Antibody substitutions against a Novosphingobium cystatin domain

The target is a cystatin domain-containing protein from an unclassified Novosphingobium (its residues carry no prefix): MRKVIMAIGLALAPPLTAQSVVGGWSEVPGPALASEVGPAARYAVAHLPKPHGKLKTIVGAERQVVAGMNYRMLLVLSDGKRWRVQVWKKLDGTMQLTHFKRVK

The starting antibody Fv (H: heavy, L: light, each chain numbered sequentially): VH: EVQLVESGGGLVQPGGSLRLSCAASGFTLNDYYIHWVRQAPGKGLEWVARIFAVFGSTRYADSVKGRFTISADTSKNTAYLQMNSLRAEDTAVYYCAKLEPPYLGSPTAVWGQGTLVTVSS VL: DIQMTQSPSSLSASVGDRVTITCRASQDLGFKGKNLLAWYQQKPGKAPKLLIYWADTLESGVPSRFSGSGSGTDFTLTISSLQPEDFATYYCQQRYSANFTFGQGTKVEIK

Computed backbone of the complex, before any changes:
Amino acid sequence: MRKVIMAIGLALAPPLTAQSVVGGWSEVPGPALASEVGPAARYAVAHLPKPHGKLKTIVGAERQVVAGMNYRMLLVLSDGKRWRVQVWKKLDGTMQLTHFKRVK
Amino acid sequence: EVQLVESGGGLVQPGGSLRLSCAASGFTLNDYYIHWVRQAPGKGLEWVARIFAVFGSTRYADSVKGRFTISADTSKNTAYLQMNSLRAEDTAVYYCAKLEPPYLGSPTAVWGQGTLVTVSS
Amino acid sequence: DIQMTQSPSSLSASVGDRVTITCRASQDLGFKGKNLLAWYQQKPGKAPKLLIYWADTLESGVPSRFSGSGSGTDFTLTISSLQPEDFATYYCQQRYSANFTFGQGTKVEIK
Repeated sequence: MRKVIMAIGLALAPPLTAQSVVGGWSEVPGPALASEVGPAARYAVAHLPKPHGKLKTIVGAERQVVAGMNYRMLLVLSDGKRWRVQVWKKLDGTMQLTHFKRVK
Repeated sequence: EVQLVESGGGLVQPGGSLRLSCAASGFTLNDYYIHWVRQAPGKGLEWVARIFAVFGSTRYADSVKGRFTISADTSKNTAYLQMNSLRAEDTAVYYCAKLEPPYLGSPTAVWGQGTLVTVSS
Repeated sequence: DIQMTQSPSSLSASVGDRVTITCRASQDLGFKGKNLLAWYQQKPGKAPKLLIYWADTLESGVPSRFSGSGSGTDFTLTISSLQPEDFATYYCQQRYSANFTFGQGTKVEIK
């Protein structure tokens, strides 16, 4: 089990101080969810604590411009469990799971 | 079982205000899209507003922008529609509904029973 | 906003008749091989009931005499053999944009 990685993933992934955009989260439109958010959603599911289901549905997502892009999303997995997750897609194309919480 | 129950309808004068409630049971309201849809007497359905409460994302029909505010209180599992500057044409039965986006997964639809708002002198 | 136009606004029919209702959207509702259109039935004093989603998929518990067809901008609801409980008003709804819009409704009355 990657306790250090999960602690980093639960730890405060730093949003860049270029957060000059107060309330800078904007909705990803429904038709764009799979194409824009799909990679981040799959990344998040791959890094959730096991056991868990496979990605079934992205219920909704928002994005925030940082150095790269932050995505926050609500996911439904194949086991019916729902997760609120946040992924930082960095400028170099790599990703980091910065927040996750199983809901309901 | 999933249920939505509206309340807060009544008679109000033009220019007045009213707050409608939509109490959810059987699911966590915060994790779903919740909509208000209204129907004037003898008329069709008109979408009014929706909220995705987990992120606080809201949308409004042009006919109500600036006058109505949709909100949610997750501790009470309840959505609200604050209606200000009411007009006679706002007279309707107001439904709240859990309407899933159909572009991802199998959509569902759950409606409340409706609450009547009458705007009249 | 996406405008939804239903035709006819009302019709009279007898039990056993085949009934067809059309709905036209002001833009293409297609997305990833699905048409993001729903059909509802509403009886007086009651909330709307979902019949069909994705233009052609029956909701659980809906009788098979209901069917939906069409794509892009033009859609049809068909009731193959009208039953007494089918006298109601029917609405189409686009679910392509987050600002859901409805057709104006089609009232199906007993002849």

All structures and outcomes here are computed predictions, not laboratory measurements.

1. Q: Is the H:Y32N, H:L104Y design predicted to bind better than the template (the best design so far, here the starting Fv)? A: No, it is predicted to be comparable. In CDR-H1, the shorter asparagine gives up tyrosine's hydrogen bond and packing with R82, only grazing it. In CDR-H3, H:Y104 keeps leucine's contact with I58 and trades L33 for A34 and T57, while H:Y103 gains P31. Losses and gains may cancel. The template stays.

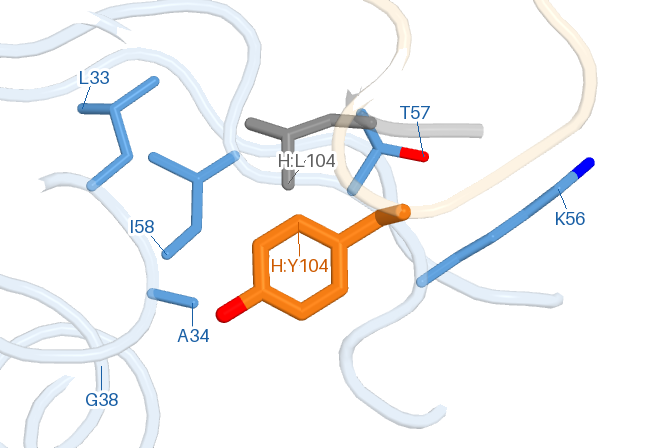
H:L104Y near target L33, A34, T57 and I58, with the old side chain gray, the new one orange and target residues blue. Throughout, dashed lines are the polar contacts of just the one model drawn; some don't hold up in repeat predictions, and the text doesn't count them.

2. Q: Do H:P101D and H:Y103P disrupt association with the target? A: Yes, predicted association is weaker. In the template's CDR-H3, H:P101 only brushes V59, and H:Y103 rests on G30 in the target's helix. The variant cannot be placed reliably, so its contacts are unknown. Proline at H:103 removes an aromatic ring and constrains the backbone, either of which could be costly. Neither substitution is kept.

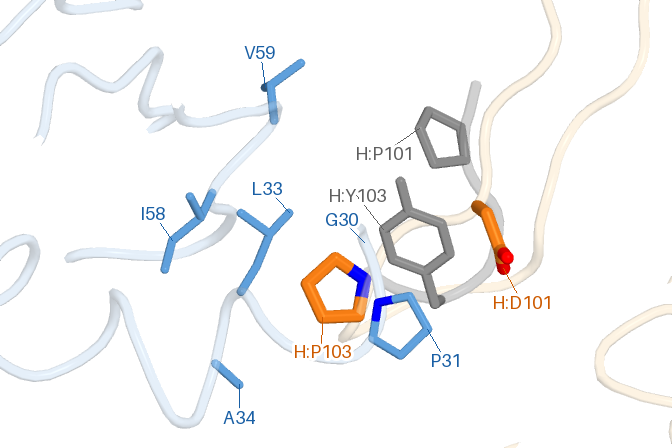
H:Y103P and H:P101D with target G30, P31, I58 and V59.

3. Q: How does the H:F55N, H:L104F design fare against the template? A: It is predicted to fare worse. H:F55, in CDR-H2, lies across the strand residues E62, R72, M73 and R84, while H:L104 touches L33 and I58. No dependable pose emerges. A small, polar asparagine probably cannot cover the same surface as phenylalanine, though the bulkier H:F104 may contribute too. The template is unchanged.

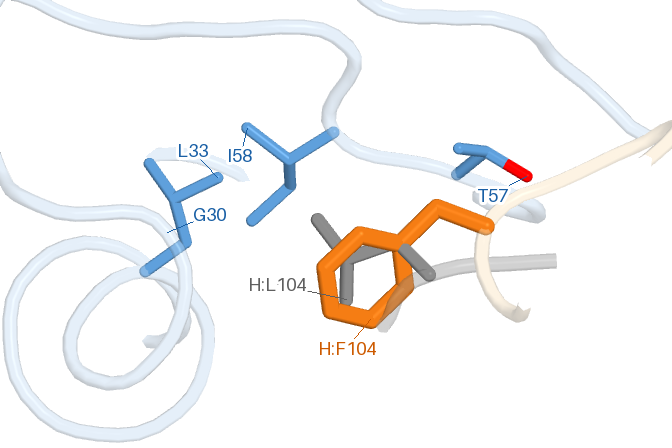
H:L104F, overlaid on the template's pose, near target L33, T57 and I58.

4. Q: Is the H:Y32R, H:P101D design predicted to be the better binder? A: Yes, it is predicted to be better. H:R32 replaces a hydrogen bond and packing against R82 with a nearby like charge, normally unfavorable, and H:D101 has no consistent target contact. Elsewhere in CDR-H3, H:Y103 moves from G30 to A34 and H:L104 gains K56. This rearrangement may help, but the contacts do not clearly explain the gain. Both substitutions enter the template.

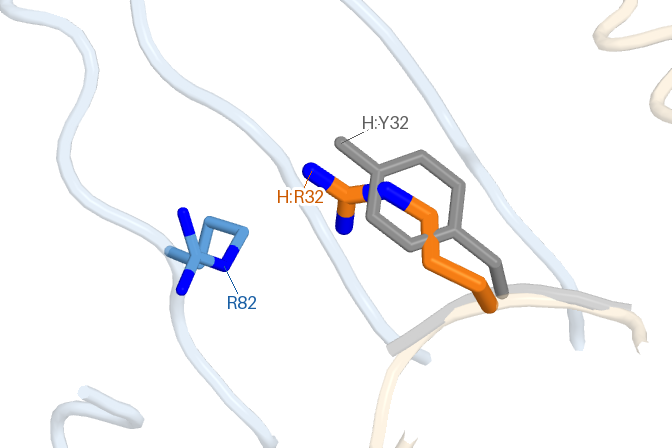
H:Y32R beside target R82, with the old binder overlaid on the new pose.

5. Q: Do H:Y103I and L:L36A disrupt association? A: Yes, severely, according to the prediction. In the template, H:Y103 meets A34 and L:L36, in CDR-L1, meets P31, so both lean on the target's helix. The variant's placement is uncertain. Shrinking both side chains plausibly leaves too little packing there. Both are discarded.

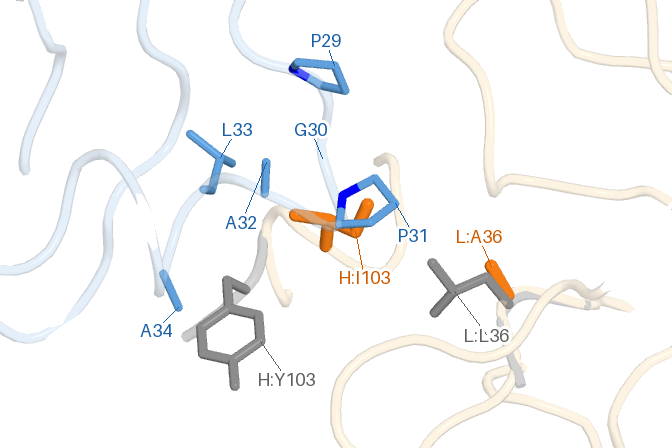
H:Y103I and L:L36A, overlaid on the template's pose, beside target P29 through A34.

6. Q: How does the H:S57T, H:R59V design compare with the template? A: It is expected to fare worse. These CDR-H2 positions face acidic residues: H:S57 hydrogen-bonds to E62, and H:R59 forms a salt bridge with E27. The model finds no trustworthy arrangement for the variant. Threonine retains a hydroxyl, but valine cannot form a salt bridge, making the lost charge the likelier cause. The template stands.

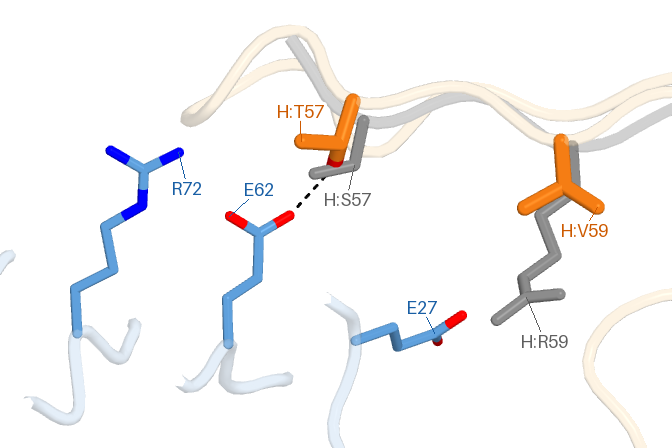
H:S57T and H:R59V with target E27, E62 and R72.

7. Q: Is the H:S57D, H:L104R design predicted to bind better? A: No, it is predicted to be far worse. Aspartate puts a negative charge where serine bonded to E62. Arginine puts a positive one where leucine lay against K56 and made a backbone hydrogen bond to T57. Repulsion at either site is plausible, though there is no reliable pose to confirm it. Neither is carried forward.

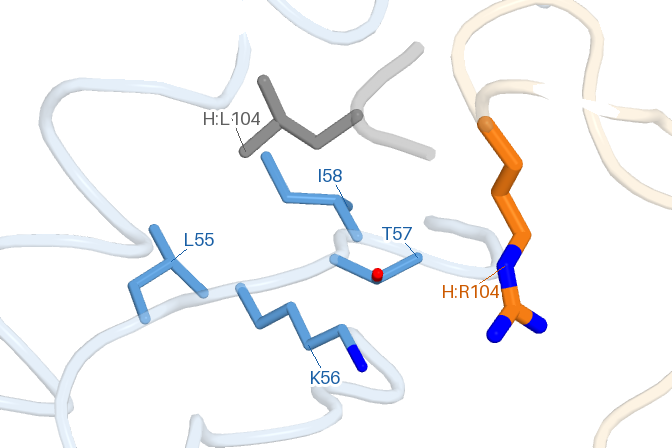
H:L104R, overlaid on the template's pose, near target L55 through I58.

8. Q: Do H:F55W and H:L104S disrupt association? A: Yes, modelled association weakens. Tryptophan keeps phenylalanine's partners and adds A61, but serine loses K56 and scarcely reaches T57. The binder shifts: H:D31 moves its salt bridge from R82 to R84, and H:F52 leaves G60. New contacts, from H:R32 to the K104 backbone and H:Y103 to G30, apparently do not compensate. The larger ring or the lost leucine could be responsible. The template stays.

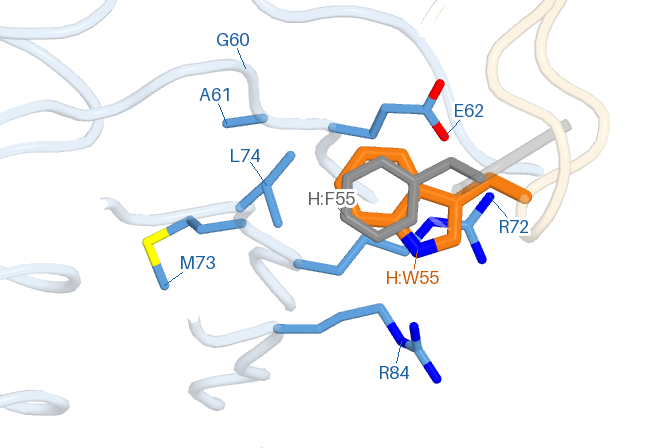
H:F55W among target A61, E62, R72, M73 and R84.

9. Q: How does the H:D31S, H:S106L design fare? A: It is predicted to fare better. In CDR-H1, H:S31 still sits against L74 but loses aspartate's packing and salt bridge with R82. Neither residue at H:106, in CDR-H3, holds a target contact. H:T28 gains the terminal K104, while H:Y103 leaves A34. These contacts offer no clear explanation, although the salt bridge appears dispensable. This design becomes the template.

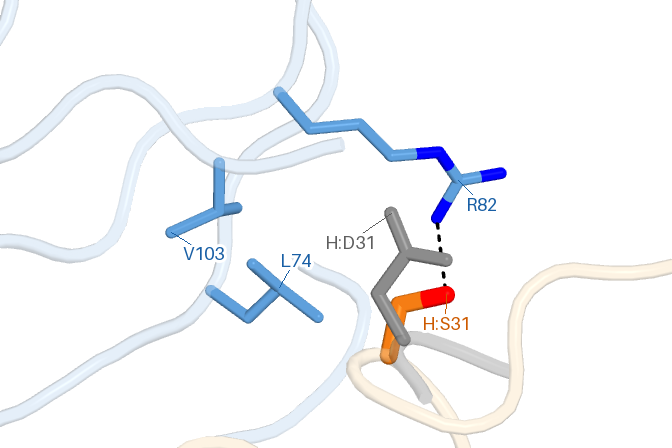
H:D31S with target L74, R82 and V103.

10. Q: Is the H:F52Y, H:D101N design predicted to be the better binder? A: No, it is predicted to be far worse. H:F52, in CDR-H2, fits against G60 and L74, where tyrosine's hydroxyl may lack room or a polar partner. H:D101 has no stable target contact, but its charge could support the loop's shape. With the variant's pose unresolved, either explanation remains possible. Both are dropped.

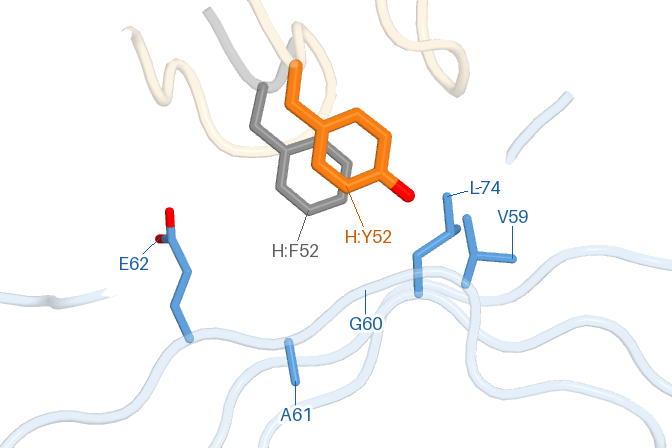
H:F52Y near target V59, G60 and L74.

11. Q: Do H:F55I and L:L36F disrupt association? A: Yes, the predicted disruption is large. Isoleucine is hydrophobic, but lacks the flat ring that H:F55 spreads over E62, R72, M73 and R84, so shape may matter here. L:L36 makes no lasting target contact in this template, though a larger residue could disturb its neighbors. The variant has no convincing pose, and the template remains.

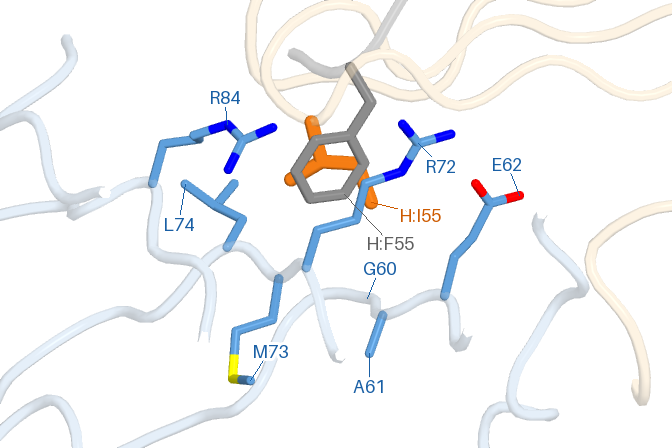
H:F55I with target E62, R72, M73 and R84.

12. Q: How does the H:F55Q, H:L104V design compare? A: It is expected to fare far worse. Flexible, polar glutamine replaces the ring lying against R72 and R84, and valine shortens the side chain resting on T57. The variant cannot be positioned with confidence. Lost packing at H:55 would fit the earlier designs, but H:V104 may share the cost. Neither is retained.

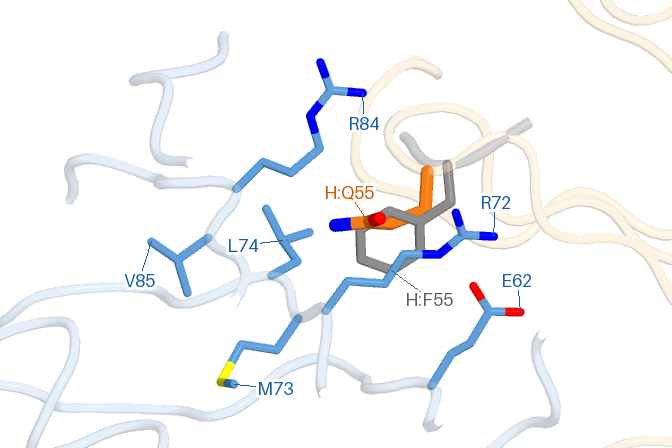
H:F55Q with target E62, R72, M73 and R84.

13. Q: Is the H:T28S, L:K32N design predicted to bind better? A: Yes, it is predicted to be better. In CDR-H1, serine keeps threonine's contact with K104. In CDR-L1, asparagine just reaches A34, where lysine had no steady contact. Elsewhere, H:R32 hydrogen-bonds to the K104 backbone, H:Y33 settles on G60, and H:F55 gains a backbone hydrogen bond to R72. The benefit may be indirect, through closer seating of the heavy chain. Both join the template.

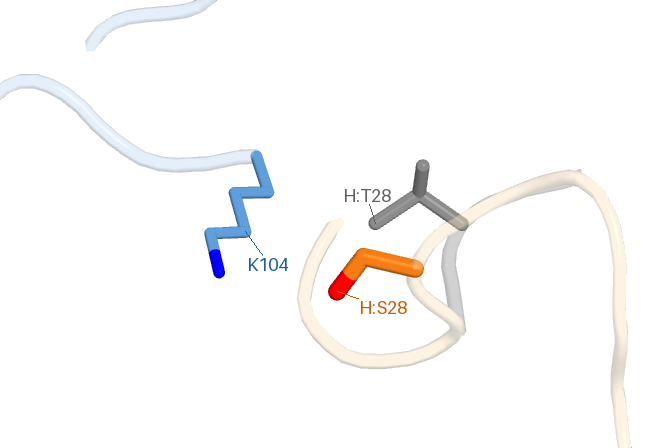
H:T28S beside target K104.

14. Q: Do H:P102T and L:A98Y disrupt association? A: Yes, association is predicted to suffer. In CDR-H3, threonine touches T57 just as proline does, while in CDR-L3 tyrosine loses alanine's faint contact with E27. Farther away, H:S31 loses a hydrogen bond to R82, and H:F55 its backbone bond to R72. A less rigid loop or the added bulk may unsettle the fit. The template is kept.

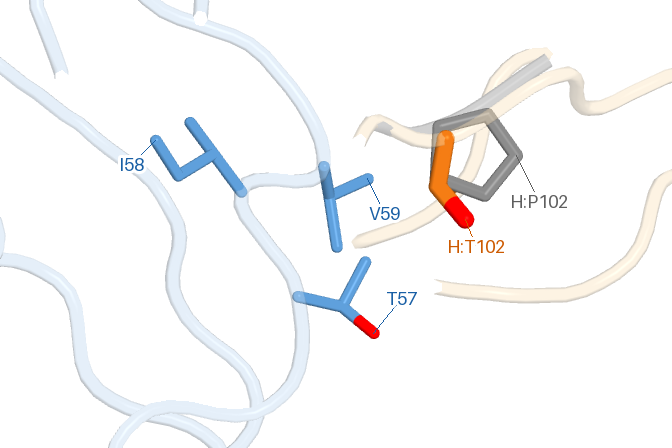
H:P102T near target T57, I58 and V59.

15. Q: How does the H:F55K, H:S57K design fare? A: It is predicted to fare far worse. H:K55 removes the ring and brings positive charge to a site flanked by R72 and R84. H:K57 could in principle pair with E62, but is much longer than the serine bonded there. Repulsion and crowding are both plausible, though no credible pose is available. Neither is adopted.

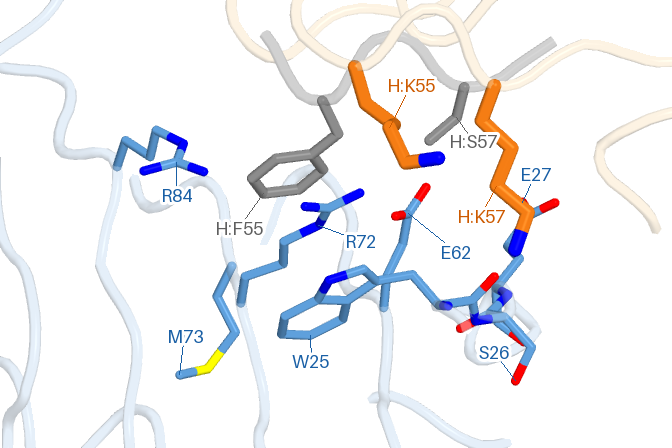
H:F55K and H:S57K, overlaid on the template's pose, near target E27, E62, R72 and R84.

16. Q: Is the H:F52Y, H:V54T design predicted to be the better binder? A: No, it is predicted to be far worse. Both substitutions add hydroxyls to close-packed CDR-H2 positions: H:F52 covers V59, G60 and L74, and H:V54 meets L74 and R84. The variant's pose is uncertain, but burying polar groups near L74 could be costly. H:F52Y also appears in design 10, which strengthens the suspicion without isolating it. The template stays.

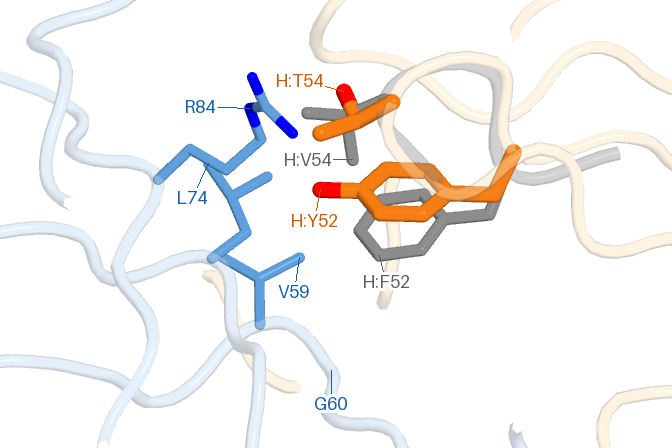
H:F52Y and H:V54T with target V59, G60, L74 and R84.

The best overall is design 13, carrying H:T28S, H:D31S, H:Y32R, H:P101D, H:S106L and L:K32N. It has a confidently modelled interface and is predicted to bind far better than the starting Fv.

Its sequence is: VH: EVQLVESGGGLVQPGGSLRLSCAASGFSLNSRYIHWVRQAPGKGLEWVARIFAVFGSTRYADSVKGRFTISADTSKNTAYLQMNSLRAEDTAVYYCAKLEDPYLGLPTAVWGQGTLVTVSS VL: DIQMTQSPSSLSASVGDRVTITCRASQDLGFNGKNLLAWYQQKPGKAPKLLIYWADTLESGVPSRFSGSGSGTDFTLTISSLQPEDFATYYCQQRYSANFTFGQGTKVEIK

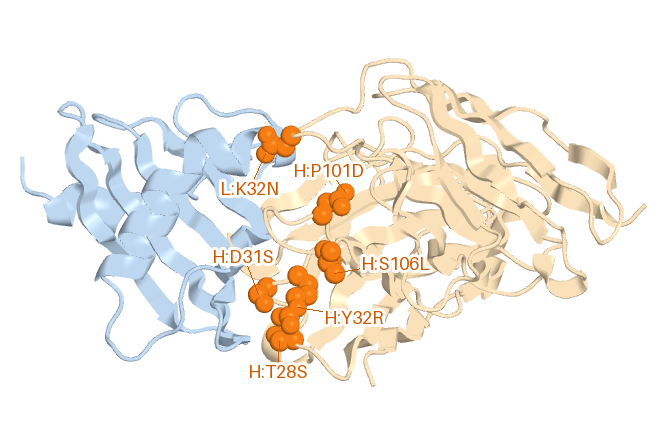
The final complex, with the target pale blue, the binder pale orange and side chains that differ from the start as orange spheres.

What does this target want from a binder? Substitutions come in pairs here, so single-position preferences are inferences. The predictions favor a nonpolar CDR-H2 core on the target's strands: H:F52 on V59, G60 and L74, H:V54 on L74 and R84, and H:F55 across E62, R72, M73 and R84. Beside it, they favor a small hydrogen-bonding H:S57 at E62 and positive H:R50 and H:R59 at E27.

The helix is met by aromatic rings, with H:Y103 on L33 and A34, and L:F31 and L:Y96 on P31. H:P102 and H:L104 rest on T57 and K56. Around R82 and K104, the predictions favor small serines at H:28 and H:31 alongside H:R32, with H:E100 supplying a salt bridge to R82.

They disfavor replacing H:F55 or H:Y103, adding hydroxyls near L74, removing the charge at H:59, and placing like charges opposite E62 or K56. Every predicted gain leaves CDR-H2 intact and comes from changes around the edge of the interface.